The starting design is a 65-residue minibinder that lays two helices against a nuclear transport factor 2 family protein from Chelativorans xinjiangense.

Target sequence: MSELGLEQLEQWLAGYKHSWEKQDVDAFVSLYTDDAVYVDRPFSEPVQARDFHRFWTELATRQAQNHIEFEVLGVNGPVGIAHFRANYYRTTTGEHRTGDGIFVLSFDESGRCRVFREWQHWYPVDGKPAR

Starting binder: SKEDVQEALEYVMQAIILLIKADHDNLGKNPKVNERIERILEALDYIQEELYEIYYELAEEEEEQ

Computed backbone of the complex, before any changes:
Amino acid sequence: MSELGLEQLEQWLAGYKHSWEKQDVDAFVSLYTDDAVYVDRPFSEPVQARDFHRFWTELATRQAQNHIEFEVLGVNGPVGIAHFRANYYRTTTGEHRTGDGIFVLSFDESGRCRVFREWQHWYPVDGKPAR
Amino acid sequence: SKEDVQEALEYVMQAIILLIKADHDNLGKNPKVNERIERILEALDYIQEELYEIYYELAEEEEEQ
């Protein structure tokens, strides 16, 4: 896709919302190309597409009652930008968590995401991540 | 306090959001502006990491008290 349309971005974001809120890992993975890369800043090493199913499966065990809303900030060529606000309950502690952040998404000709970059902040602040 | 650091993290996130939008709004216009914004975003990533480290240290101190 040489130029992403606003409606196409909104449809992809609706797919993301559905996948995350229903914890449908197969639907999550289907949003991306076979060579996609996920970059979660500031702490994460990039995750490659071959690991997405495992990655999202593990994430789903730690989150419940997921909710996310988007505001599209722009489209430019194959790239879309969306601000998100989200929340979930951590399954191990019951803690309610609220997230604020931004997706920067690059798409291929099929309308699947090839590069998924996000910056995010979650409240309350977590303990230090394992290294 | 760790609460002050938490508030700083919120402002850093808002700055990152606005600069990413500005960067993309400028695509195809003045590439020197894009280059500068990208360097600033790299610096904000580092600042965010450092603020989290400070928060963790302050939170640990409160638990010991």

Binder helix 1 runs across the target's strands, including I81, I102, W119 and H121. Helix 2 reaches the target loops carrying R41, F43 and V125 to P129. All structures and outcomes here are model predictions, and experiments might disagree.

## Round 1: position 46

How does Y46L, in binder helix 2, compare with the starting design?

Result: It probably underperforms and is dropped. Y46 has no steady target contact, yet the leucine variant cannot be placed confidently. The contacts do not explain why.

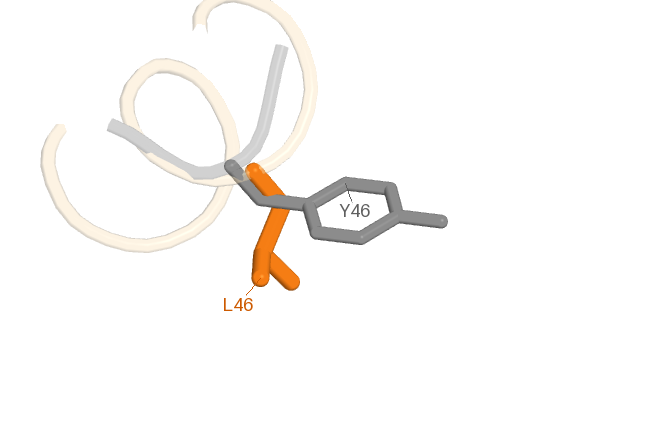
Y46L overlaid on the earlier pose, with the old side chain gray, the new one orange, and no target residue (blue in later close-ups) near enough to draw. Only one of the repeated predictions is pictured each time, with dashes for its possible hydrogen bonds; only those that persist from model to model count as bonds in the text.

## Round 2: position 45

What happens to binding when helix 2 carries D45E?

Result: Binding probably improves, and the edit is kept. D45 forms a salt bridge with target R41 and a hydrogen bond to W119. Glutamate gives up the bridge, keeps the hydrogen bond and packs against target P42, F43 and W119, plausibly thanks to its extra methylene. Binder I17 also gains contact with target H83, and binder Y46 with target F43.

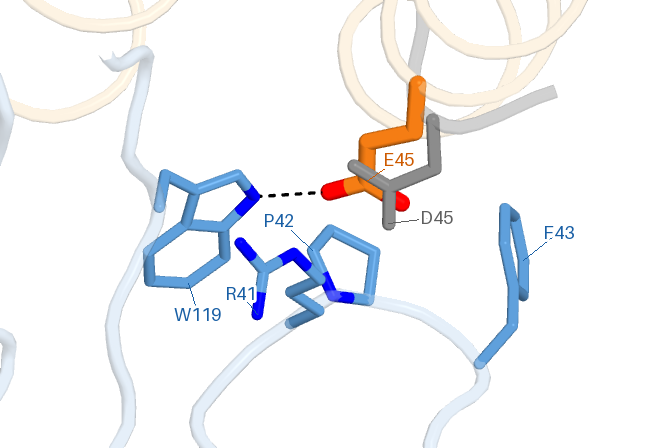
D45E with target R41, P42, F43 and W119.

## Round 3: position 13

What is the effect of M13F in helix 1?

Result: Negative, and strongly so in the prediction; M13 stays. Methionine nestles against target D100, G101 and W119 to H121, while the variant has no reliable placement. A rigid ring may fit poorly where a flexible chain settles.

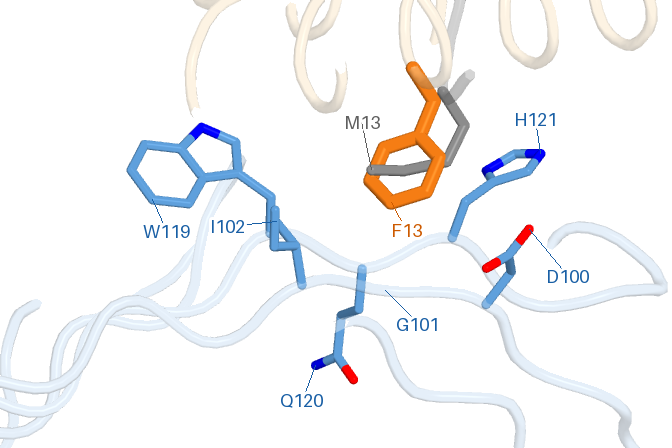
M13F with target D100 to I102 and W119 to H121.

## Round 4: position 13

Does M13L make the association less stable?

Result: No, predicted stability is about the same, so M13 stays. Leucine loses target G101 but retains the other contacts, suggesting that a similarly sized aliphatic chain suffices.

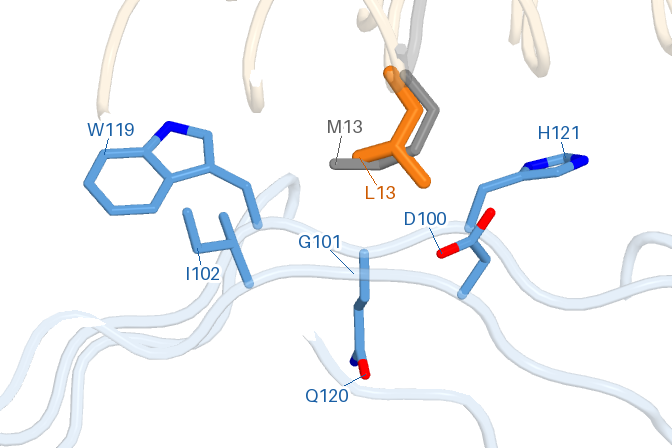
M13L with target D100 to I102 and W119 to H121.

## Round 5: position 53

Suppose you introduce E53K in helix 2. What happens to binding?

Result: Predicted binding decreases, and the edit is dropped. E53 forms a salt bridge with target K128. Reversing the charge may turn attraction into repulsion, though the variant's pose is uncertain.

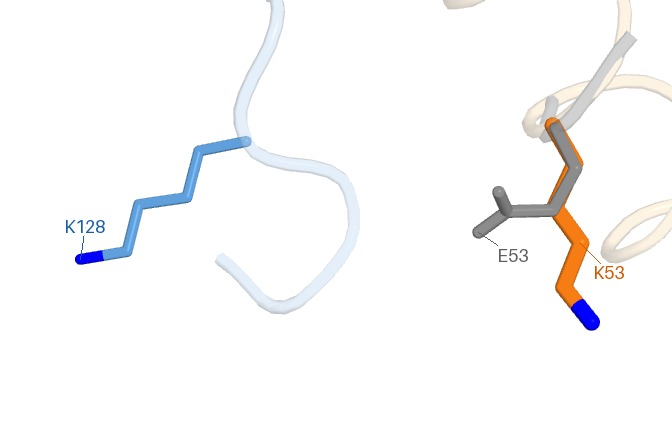
E53K with target K128.

## Round 6: position 17

How does I17G, in helix 1, compare with the best design so far?

Result: It probably underperforms by a wide margin and is discarded. I17 rests on target H83, G101 and I102, whereas the variant finds no dependable pose. Glycine removes that packing surface and may also loosen the helix.

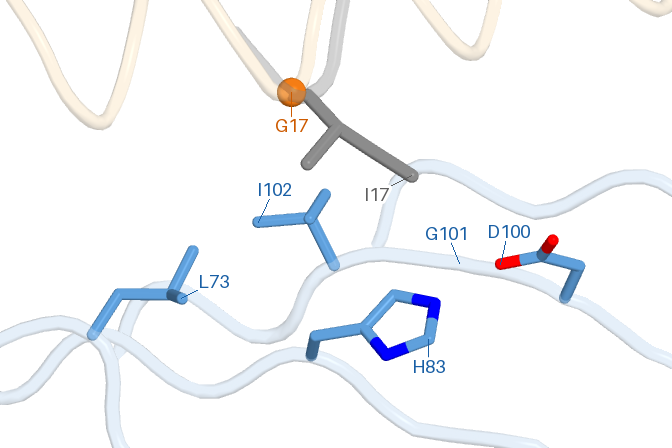
I17G with target L73, H83 and D100 to I102.

## Round 7: position 6

What happens to binding when helix 1 carries Q6L?

Result: Binding probably deteriorates sharply, so Q6 stays. Glutamine hydrogen-bonds to target H121 and leans on Y123. Leucine's side chain cannot make that bond, which may explain why the variant's placement is uncertain.

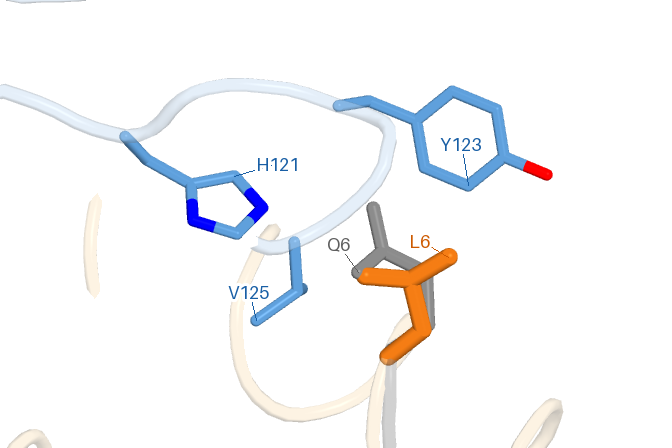
Q6L overlaid on the earlier pose, with target H121, Y123 and V125.

## Round 8: position 56

What is the effect of Y56E in helix 2?

Result: Negative, with a large predicted loss; Y56 stays. Tyrosine lies against target G127 and K128, and the variant has no trustworthy pose. Glutamate may cover this loop less well or be repelled by nearby target D126.

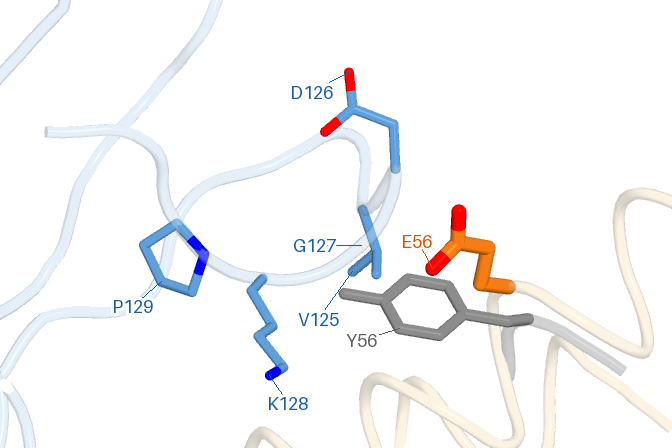
Y56E with the target loop from V125 to P129.

## Round 9: position 27

Does L27M, in the binder's loop, make the association less stable?

Result: No, computed stability is about the same, and L27 stays. Leucine packs against target N76, which methionine only grazes, and binder I20 loses target I81. These contacts appear to contribute little.

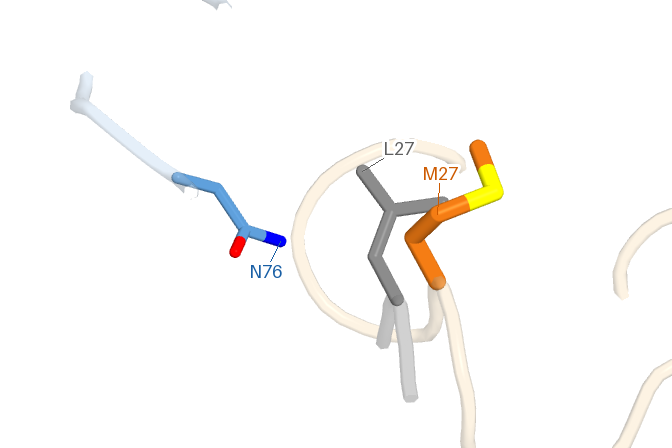
L27M with target N76.

## Round 10: position 6

Suppose you introduce Q6N. What happens to binding?

Result: Predicted binding increases greatly, and the edit is kept. Like glutamine, asparagine hydrogen-bonds to target H121 and touches Y123, while binder I20 loses target I81. The contacts do not explain so large a gain, though a shorter amide may hold its bond with less loss of flexibility.

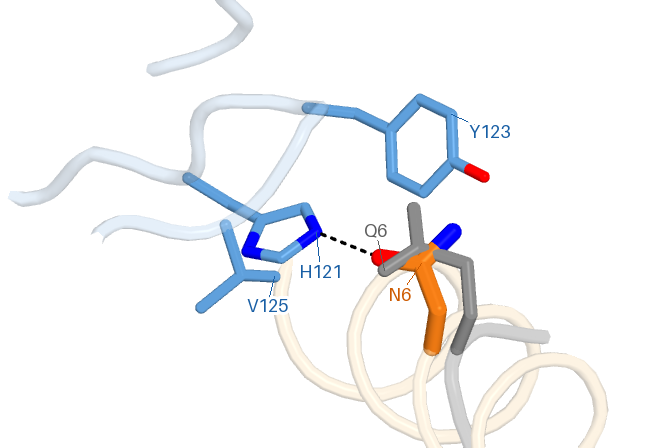
Q6N with target H121, Y123 and V125.

## Round 11: position 17

How does I17W compare with the best design so far?

Result: It probably matches it, so I17 stays. Isoleucine touches target G101 and I102. Tryptophan keeps I102, reaches L73 and H83, and hydrogen-bonds to H83. Losing G101 and the hydrogen bond from binder Q14 to target D100 may offset those gains.

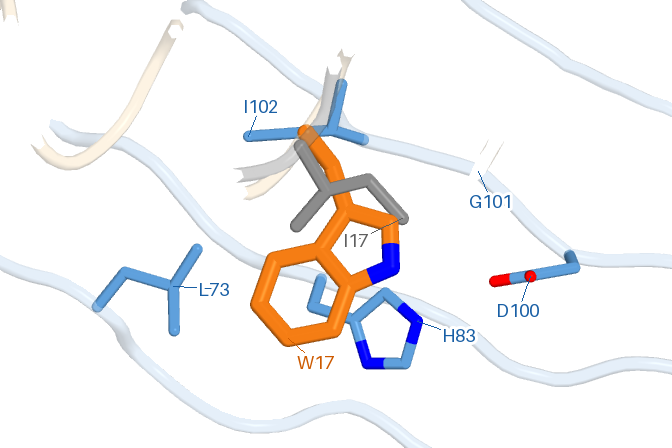
I17W with target L73, H83 and D100 to I102.

## Round 12: position 13

What happens to binding when M13F is made in the design that now carries N6?

Result: Binding probably deteriorates steeply again, and M13 stays. Phenylalanine keeps methionine's contacts with target G101 and W119 to H121 and adds D100, but binder I17 loses target G101. The ring may crowd the site and disturb neighboring packing.

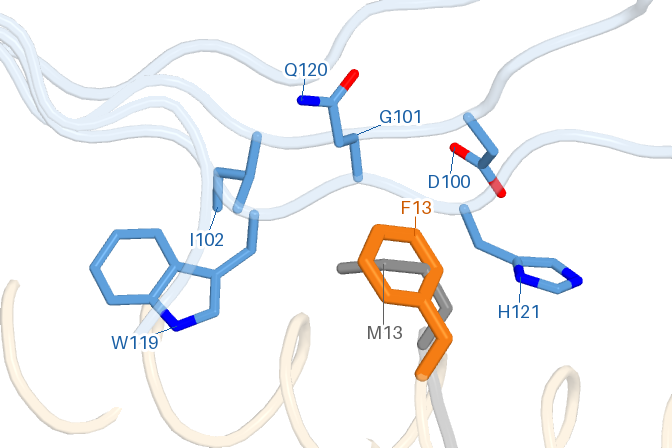
M13F with target D100 to I102 and W119 to H121.

## Round 13: positions 9, 13, 45 and 54

What is the joint effect of L9I and M13L in helix 1 and E45S and I54L in helix 2?

Result: Neutral, by prediction; none is kept. Position 9 still touches target H121, and L13 trades target G101 for D100. S45 loses packing against target W119 but keeps the hydrogen bond, along with P42 and F43. Position 54 still has no steady contact.

Elsewhere, binder I20 gains target V104, binder H24 hydrogen-bonds to the backbone of target N76 and V79, and binder Y56 loses target G127. Gains and losses may cancel.

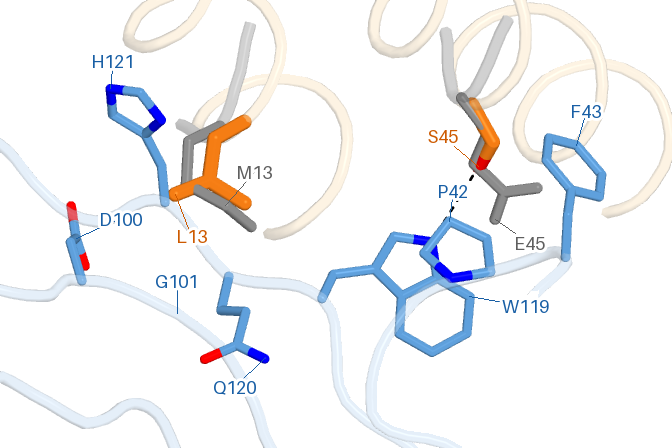
M13L and E45S with target P42, F43, D100, G101 and W119 to H121.

## Round 14: position 24

Does H24N, in helix 1, make the association less stable?

Result: No, modelled stability is about the same, so H24 stays. Both polar side chains touch target I81, and binder I20 regains that residue too. The histidine ring seems dispensable.

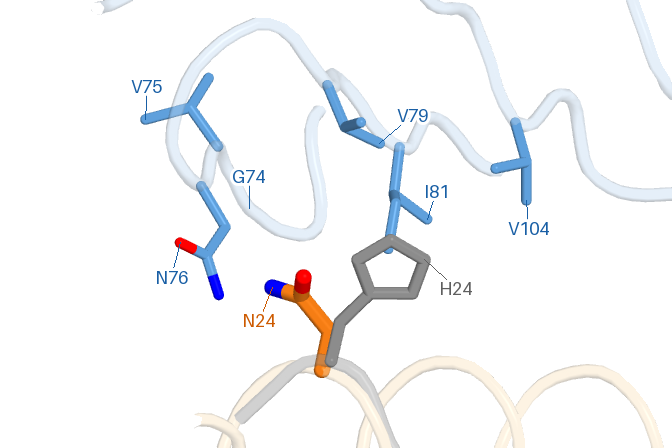
H24N with target G74 to N76, V79, I81 and V104.

## Round 15: positions 24, 27, 52 and 56

Suppose you introduce H24F, L27I, Y52E and Y56R together. What happens to binding?

Result: Predicted binding increases, and all four are kept. Where histidine touches only target I81, F24 also covers G74, V75, N76 and V79, a largely nonpolar patch suited to its ring. I27 merely brushes target N76, against which leucine packs.

In helix 2, E52 gives up tyrosine's packing and hydrogen bond with target H121, keeps V125 and forms a salt bridge with R41. R56 leaves target G127 and K128, keeps P129 and hydrogen-bonds to the D126 backbone. Binder Q48 gains a hydrogen bond to the target's Q120 backbone. No single edit can be credited.

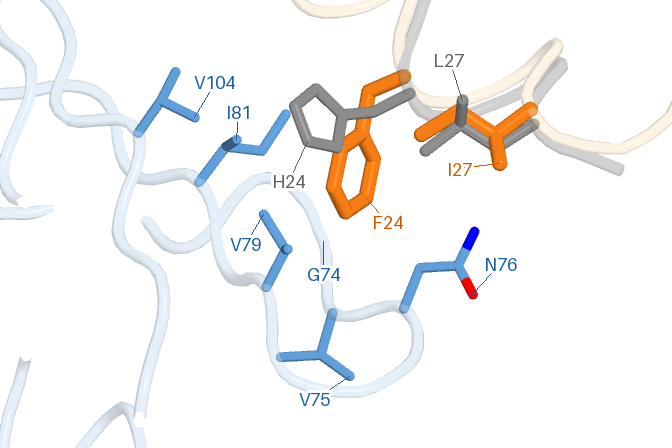
H24F and L27I with target G74 to N76, V79, I81 and V104.

## Round 16: positions 20, 27, 52 and 60

How does the combination of I20V, I27T, E52D and E60D compare with the best design so far?

Result: It probably underperforms and is dropped. V20 still meets target I102 and W119, position 27 still skims N76, and position 60 has no steady contact. The shorter D52 keeps target V125 but loses the R41 salt bridge, and binder I17 loses target G101. Either loss could matter, but neither is isolated.

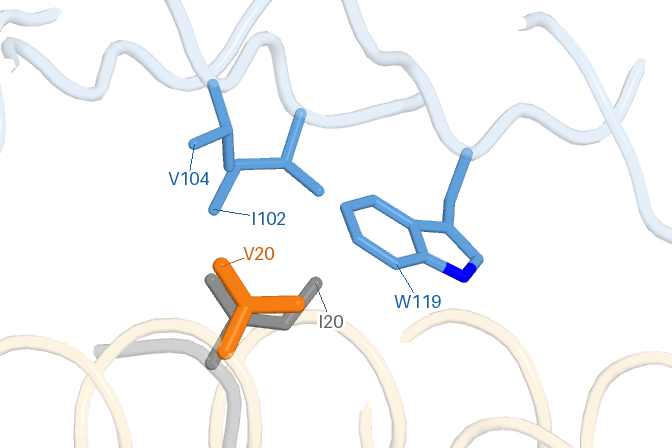
I20V with target I102, V104 and W119.

## Round 17: position 49

What happens to binding when helix 2 carries E49Q?

Result: Binding probably stays level, and E49 stays. Both side chains rest on target F43, suggesting that shape matters more than charge here.

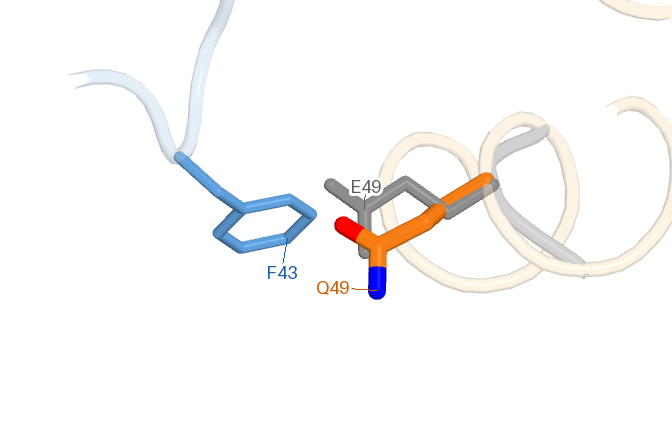
E49Q with target F43.

## What this target wants

The best design overall comes from round 15 and carries Q6N, H24F, L27I, D45E, Y52E and Y56R. It is predicted to bind far better than the start, with a confidently modelled interface.

Final binder: SKEDVNEALEYVMQAIILLIKADFDNIGKNPKVNERIERILEALEYIQEELEEIYRELAEEEEEQ

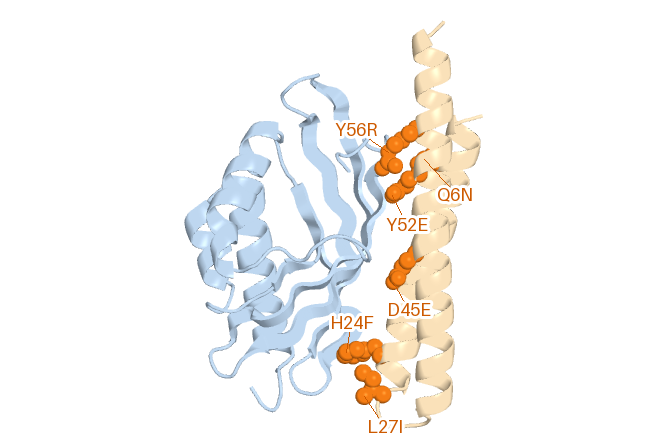
The final complex, with the target pale blue, the binder pale orange and side chains that differ from the start as orange spheres.

In binder helix 1, the predictions favor a short amide at 6 beside target H121, methionine or leucine at 13 against W119 to H121, and a substantial hydrophobic side chain at 17 over I102. Binder L9, I16 and I20 complete this nonpolar face.

In helix 2, they favor glutamate over aspartate at 45, packing on target P42 and F43 and hydrogen-bonding to W119. As a group, they also favor phenylalanine at 24 over target V79 and I81, glutamate at 52 facing R41, and arginine at 56 reaching the D126 backbone. Binder positions 27 and 49 look more tolerant.

The predictions argue against leucine at 6 or 46, phenylalanine at 13, glycine at 17, lysine at 53 and glutamate at 56.